Side-chain substitutions in a minibinder against a Lactobacillaceae cysteine desulfurase

The target was a protein from Lactobacillaceae annotated as a cysteine desulfurase, and the sequence used may represent one domain of it. The binding site spanned two helical segments, neighbouring strand residues and a proline-containing loop.

Target sequence: MMAFNEVVRLKGDDHQYQLSSELKLFTLSDLGFTKTRNGNFEFKRSLDPNSPYLKKSIKLKVMIKQDLKSFKLSVVDGSELKEVDIFSTDKYENERTQFDFLMDNFILRKVFIKS

Starting sequence of the 77-residue binder: MKRLERQILYIQSYIFKYGKNDPRLIRRAIRALKEIMRIFRRLEKTAPPEDRRYARDLRNWAETYKNHLEKRLRELQ

Backbone model:
């Protein structure tokens, strides 16, 4: 069972993230989040620079609880079963670049704040 | 929509290889991405329902990269 948190720091990352207090449901829909059967909001995208839709790629996953007060954030392998530390080595520079693009856009759109 | 998807990829690959530090190329790329976004925003409303999510996802890809390029442009100034 995965736990929702108010603050998330990914393995190997020096930064942490929180949901913005200005988060709006319209923004999640506009950004491509989909509603799960539990009523939560899910976003998934490949961190491969060649396509956001590659099945066998390291992916960003975001789940925001239906009350918009807690979330899950993870970077996972192609199977989606294991977290990957894309921050601690230079092996994943391309994936870090795509991660930064996505998270910077989420900050601009008032989904997250970064600290 | 496949042609526009390939244009986003081309812009991203070209700037990565040749334009990371060239404000003129970055501005040109931003302009192209804005036009692509305009087309997809129209398709998000007017395309057959089965294609609207795909149009939204591609618009978001173009927008995410455009916003990165705008940030990069500020860093170079």
């Amino acid at each position: 069972m995965m736990a929702f948190n108010e603050v998330v720091r990914l393995k190997g990352d020096d930064h942490q993230y929180q949901l913005s207090s200005e988060l709006k449901l319209f923004t999640l829909s506009d950004l491509g989040f989909t509603k799960t059967r539990n009523g939560n909001f899910e976003f998934k995208r490949s961190l491969d620079p060649n396509s956001p839709y590659l099945k066998k790629s390291i992916k960003l996953k975001v789940m925001i609880k239906q009350d918009l007060k807690s979330f899950k954030l993870s970077v996972v392998d192609g199977s989606e079963l294991k977290e990957v530390d894309i921050f601690s080595t230079d092996k994943y520079e391309n994936e870090r670049t795509q991660f930064d693009f996505l998270m910077d856009n989420f900050i601009l759109r008032k989904v997250f704040i970064k600290s | 929509m496949k042609r526009l998807e390939r244009q986003i990829l081309y812009i991203q690959s070209y700037i990565f290889k040749y334009g990371k530090n060239d404000p003129r190329l970055i501005r040109r790329a931003i302009r192209a991405l804005k036009e692509i976004m305009r087309i997809f925003r129209r398709l998000e409303k007017t395309a057959p329902p089965e294609d609207r999510r795909y149009a939204r996802d591609l618009r978001n890809w173009a927008e995410t990269y455009k916003n990165h390029l705008e940030k990069r442009l500020r860093e170079l100034q």

On the target, one helical segment supplied Asp30 and Leu31, the other supplied residues from Gln98 to Arg109, and the loop supplied Pro49 to Tyr53. The binder met this surface mainly with its third helix. All structures and changes in binding described here were computed, and none was measured. Each step was made on, and compared with, the best design up to that point, called the parent sequence.

Step 1 changed binder leucine 9 to tyrosine in the first helix and arginine 56 to valine in the third, and predicted affinity rose. Tyr9 kept the leucine's packing against target Asn50 and added a hydrogen bond to it. Arg56 had bonded to the backbone of target Ser29 and rested on Asp30, whereas valine only grazed that region. Binder Gln12 also switched its hydrogen bond from the target's Pro49 backbone to Gln98. Neither substitution could be credited alone, and both were carried forward.

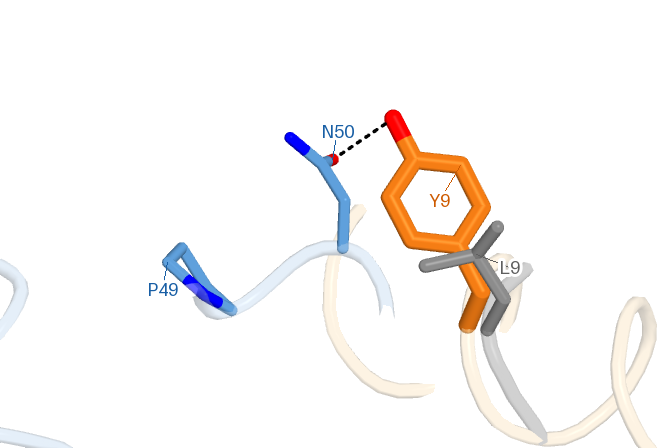
Leucine 9 to tyrosine, with the old side chain in gray, the new one in orange and target Pro49 and Asn50 in blue. In every panel, a dashed line is a polar contact in that particular model; a bond that most other predictions lack is treated as absent in the text.

Step 2, tryptophan 61 to glutamate in the third helix, was predicted to be strongly deleterious. The tryptophan had lain against target Arg45, Asn50, Ser51 and Pro52, and without it the binder could not be placed reliably. A small charged group probably could not replace the broad ring against this loop.

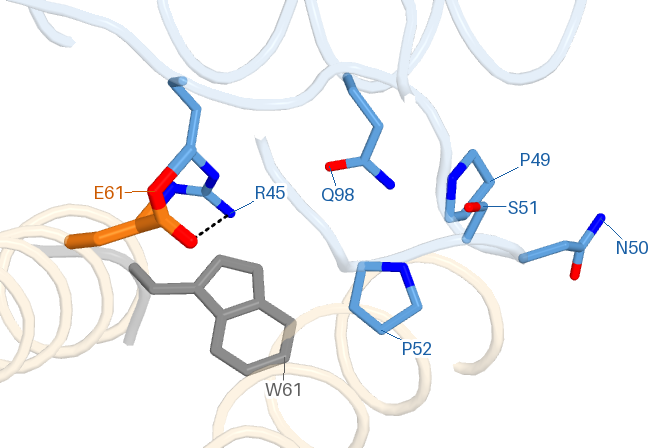
Tryptophan 61 to glutamate, with target Arg45, Pro49 to Pro52 and Gln98.

In step 3, asparagine 60 to valine greatly outperformed the parent sequence in silico and was retained. This third-helix asparagine had hydrogen-bonded to the backbone of target Asp30 and Leu31, while valine kept only the packing on Leu31. Binder Gln12 returned to target Pro49, and binder Tyr54 gained a backbone hydrogen bond to target Tyr53. A nonpolar side chain may suit Leu31 better, since hydrogen bonds do not always repay the cost of stripping water from an amide.

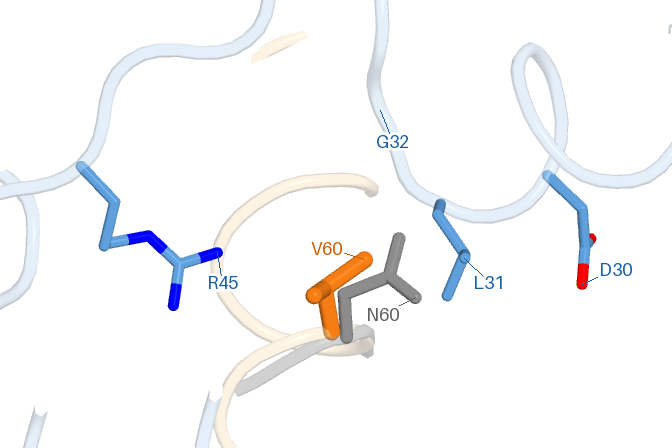
Asparagine 60 to valine, with target Asp30, Leu31, Gly32 and Arg45.

Step 4 combined glutamine 12 to leucine, arginine 53 to serine and aspartate 57 to methionine, and predicted affinity fell sharply. The original residues had hydrogen-bonded to the target's Pro49 backbone, Gly32 backbone and Tyr53, respectively. None of the replacements held a lasting contact, and the binder shifted, losing further contacts with target Ser51 and Tyr53. Together, the polar side chains may have helped fix its orientation.

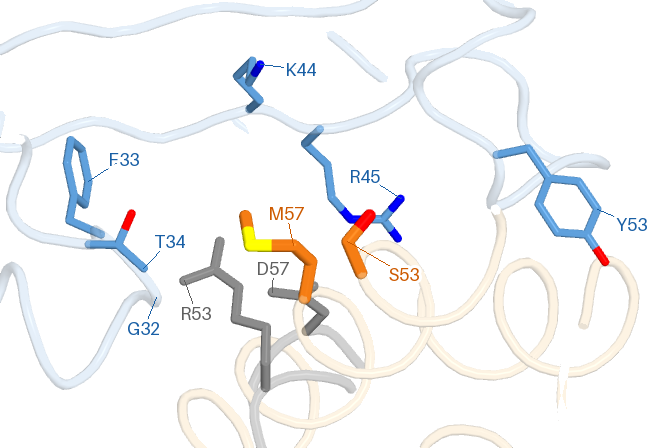
Aspartate 57 to methionine and arginine 53 to serine, with target Gly32, Thr34, Arg45 and Tyr53.

Glutamate 63 to phenylalanine, in step 5, underperformed by a wide margin in silico. Although close to the like charge of target Asp30, this third-helix glutamate had formed a salt bridge with Arg109 and a hydrogen bond with Asn105. Phenylalanine can form neither, which may explain why no dependable binding arrangement emerged.

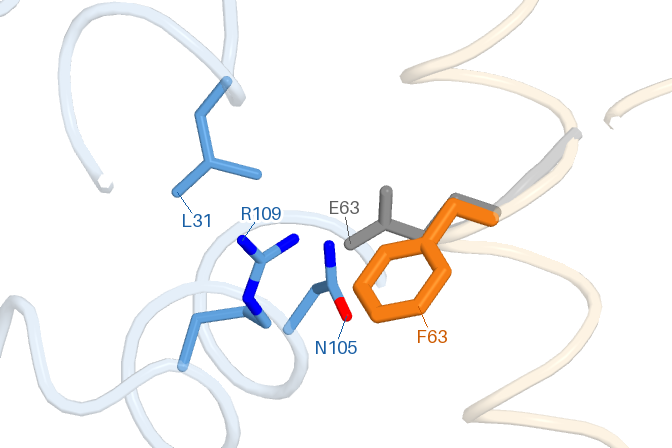
Glutamate 63 to phenylalanine, laid onto the earlier design's pose, with target Leu31, Asn105 and Arg109.

Step 6, arginine 53 to asparagine, was predicted to be neutral and was not kept. The shorter side chain lost the hydrogen bond to the backbone of target Gly32 and found no stable partner, suggesting that this bond was dispensable on its own.

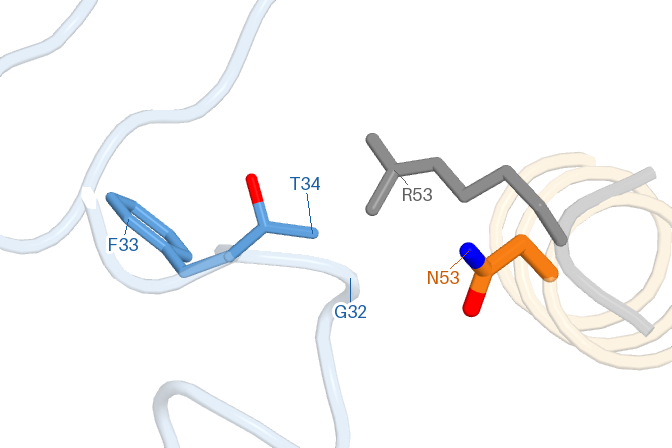
Arginine 53 to asparagine, with target Gly32, Phe33 and Thr34.

Step 7 changed valine 60 to asparagine, threonine 64 to alanine and histidine 68 to tyrosine, and the set was predicted to be highly deleterious. Along one face of the third helix, Val60 had covered target Leu31, Thr64 had met Phe101, Leu102 and Asn105, and His68 had leaned on Phe101. The variant gave no credible model of the complex. Reversing step 3 probably contributed, but the shares of the other substitutions were unresolved.

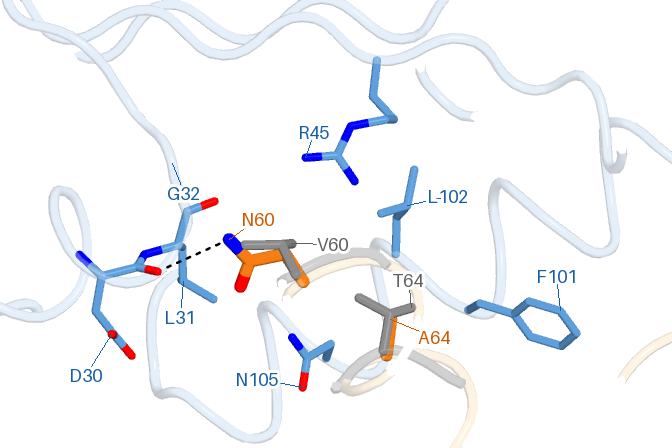
Valine 60 to asparagine and threonine 64 to alanine, with target Asp30, Leu31, Phe101, Leu102 and Asn105.

With arginine 59 to methionine in step 8, predicted affinity fell steeply. From the third helix, the arginine had engaged target Asp30 through a salt bridge, packing and a hydrogen bond to its backbone. With methionine, the binder's placement became uncertain, plausibly because a neutral chain cannot complement that acidic residue.

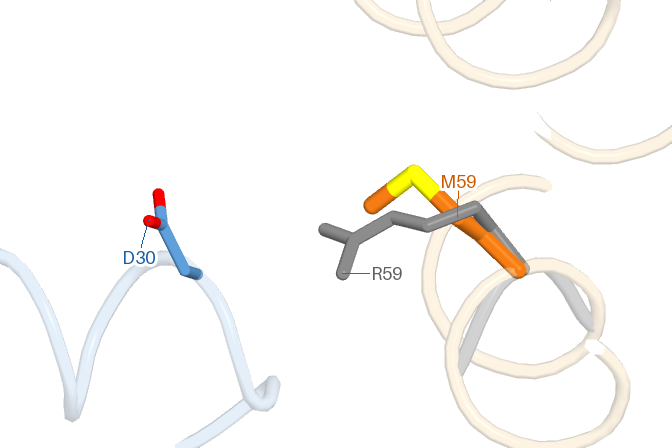
Arginine 59 to methionine, with target Asp30.

Step 9 paired tyrosine 54 to phenylalanine with valine 60 to asparagine and severely underperformed in silico. Phe54 preserved the packing and backbone hydrogen bond with target Tyr53. Asn60 recovered its bonds to the target's Asp30 and Leu31 backbone, while binder Glu63 lost its bond to Asn105. Read alongside step 3, this pointed to the asparagine as the likely liability.

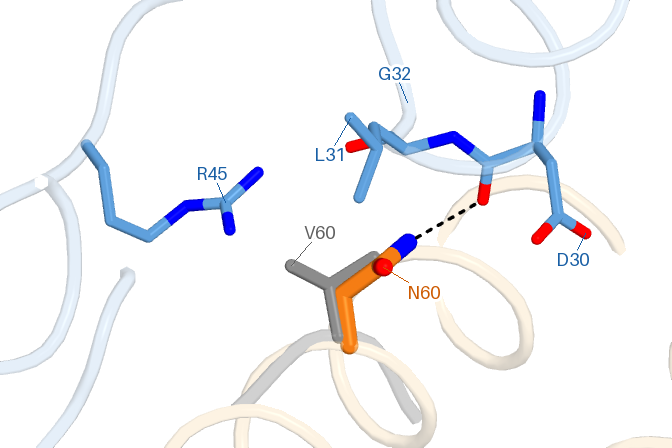
Valine 60 to asparagine, with target Asp30, Leu31, Gly32 and Arg45.

Leucine 58 to valine, in step 10, left predicted affinity essentially unchanged. The third-helix leucine had rested against target Pro52 and Tyr53, whereas valine scarcely reached Tyr53. That packing appeared to add little, and the parent sequence stood.

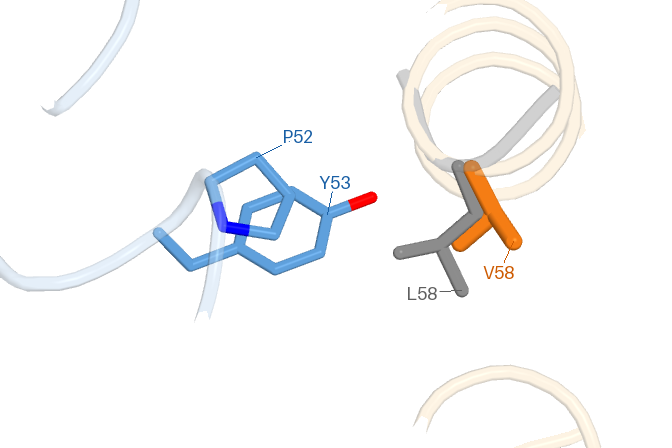
Leucine 58 to valine, with target Pro52 and Tyr53.

Step 11 changed tyrosine 9 to alanine, phenylalanine 16 to alanine and tyrosine 54 to phenylalanine, and was predicted to be beneficial. Ala9 still touched target Asn50 but lost the hydrogen bond, position 16 in the first helix had no persistent target contact in either form, and Phe54 met target Tyr53 as the tyrosine had. Binder Gln12 moved back to target Gln98. These contacts did not readily explain the gain. All three substitutions entered the parent sequence.

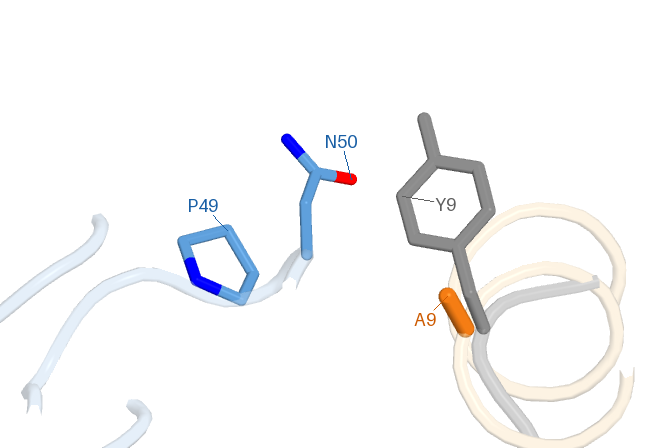
Tyrosine 9 to alanine, with target Pro49 and Asn50.

In step 12, phenylalanine 54 to leucine, aspartate 57 to glutamate and arginine 59 to tyrosine together underperformed in silico. Leu54 stayed against target Tyr53 without the backbone hydrogen bond, Glu57 failed to keep the aspartate's salt bridge with target Arg45, and Tyr59 gave up the hold on target Asp30. Arg41, in the binder's second helix, also lost its salt bridge to Asp30. Weaker charge pairing was a plausible cause, though no substitution was isolated.

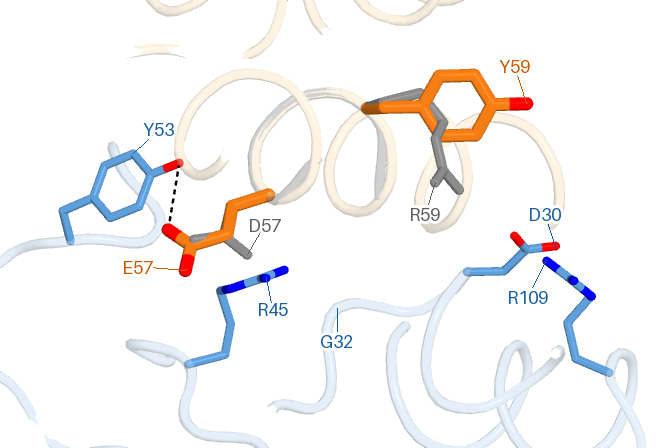
Aspartate 57 to glutamate and arginine 59 to tyrosine, with target Asp30, Arg45, Tyr53 and Arg109.

Step 13, histidine 68 to tyrosine, was predicted to be neutral and was not adopted. Both rings lay against target Phe101, so either seemed adequate, making this substitution an unlikely main cause of the result in step 7.

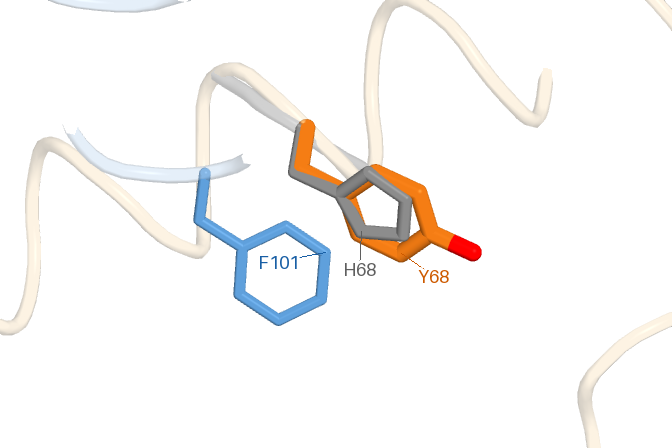
Histidine 68 to tyrosine, with target Phe101.

When step 14 changed tryptophan 61 to lysine and threonine 64 to alanine, predicted affinity fell. Lysine exchanged the ring's packing on target Asn50, Ser51 and Pro52 for a hydrogen bond to the Pro49 backbone. Ala64 kept the threonine's packing partners, while binder Lys71 lost its salt bridge with target Asp104. A cost from removing the ring would fit step 2, but the alanine could also have contributed.

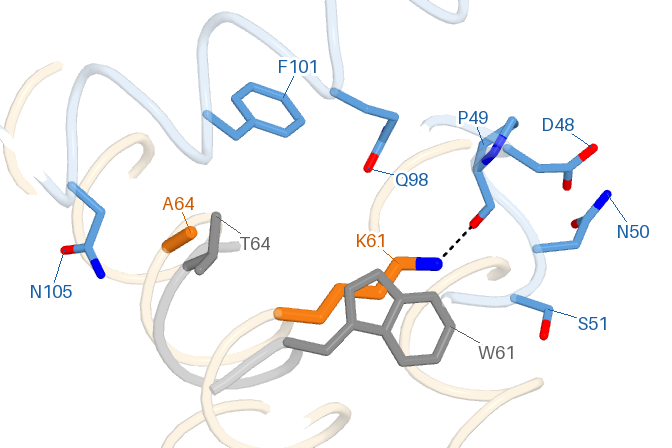
Tryptophan 61 to lysine and threonine 64 to alanine, with target Pro49, Asn50, Ser51, Phe101 and Asn105.

Tryptophan 61 to tyrosine, in step 15, performed on a par with the parent sequence in silico and did not replace it. Tyrosine stayed against target Pro52 and hydrogen-bonded to the Pro49 backbone. Set beside the glutamate and lysine variants, this suggested a preference for an aromatic ring, a common partner for proline.

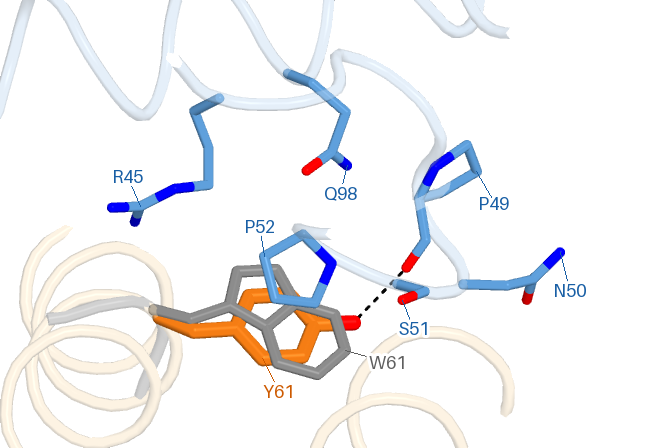
Tryptophan 61 to tyrosine, with target Arg45, Pro49 to Pro52 and Gln98.

Step 16, glutamine 12 to aspartate in the first helix, was predicted to be deleterious. The hydrogen bond to target Gln98 disappeared, leaving only marginal contact with that residue and Pro49. Aspartate is shorter, charged and lacks an amide donor, any of which might account for the loss.

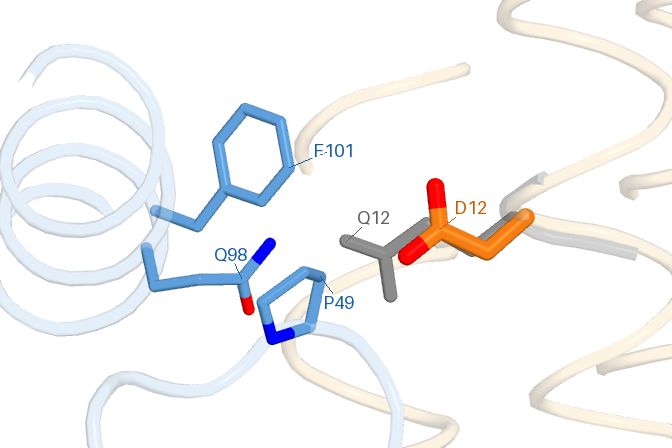
Glutamine 12 to aspartate, with target Pro49, Gln98 and Phe101.

Step 17, arginine 53 to aspartate with valine 56 to histidine, underperformed in silico. Asp53 lost the arginine's contacts with target Gly32 and Thr34, while His56 settled against target Asp30 and bonded to the backbone of Ser29 and Asp30. Because asparagine had been tolerated at binder position 53, the new negative charge or the burial of a polar histidine seemed likelier causes than removal of the arginine, although they could not be separated.

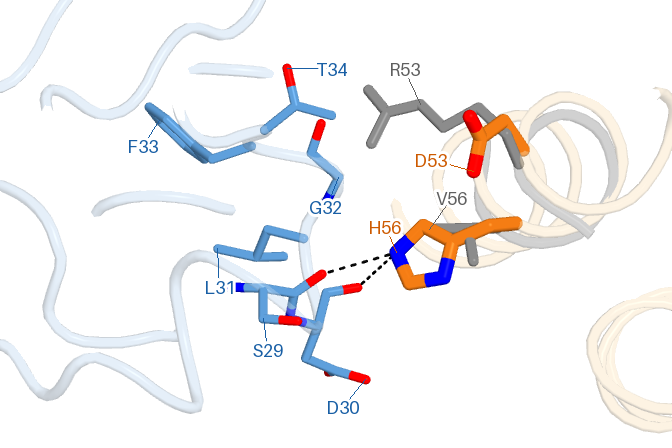
Valine 56 to histidine and arginine 53 to aspartate, with target Ser29 to Thr34.

The best design overall came from step 11 and far outperformed the starting sequence in silico, with a confidently modelled interface. It differed from the start by Ala9, Ala16, Phe54, Val56 and Val60.

Final sequence: MKRLERQIAYIQSYIAKYGKNDPRLIRRAIRALKEIMRIFRRLEKTAPPEDRRFAVDLRVWAETYKNHLEKRLRELQ

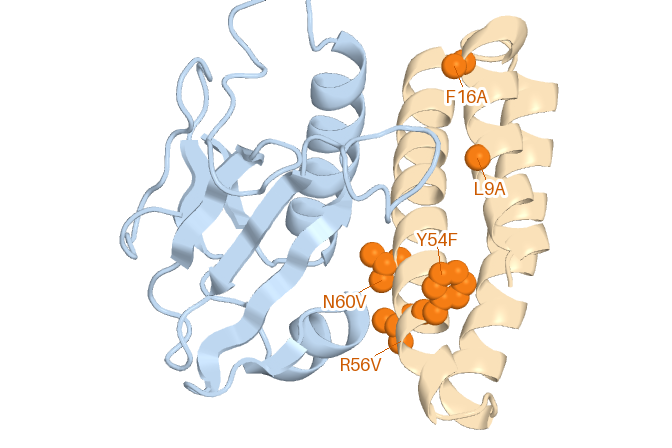
The whole final complex, with the target in pale blue, the binder in pale orange and the side chains that differ from the start as orange spheres.

For this target, the predictions favored an interface carried by the middle of the binder's third helix: arginine at 59 against target Asp30, a compact nonpolar valine at 60 against Leu31, tryptophan or tyrosine at 61 against the Pro52 loop, and glutamate at 63 reaching Asn105 and Arg109. They also favored glutamine over aspartate at binder position 12, near target Pro49 and Gln98. Support for binder Val56, Asp57 and Thr64 came only from combined substitutions, while binder positions 53, 58 and 68 accepted asparagine, valine and tyrosine, respectively. The predictions argued against hydrophobic replacements for the charges at 59 and 63, a charged side chain in place of the ring at 61, and asparagine at 60, even though it formed additional hydrogen bonds.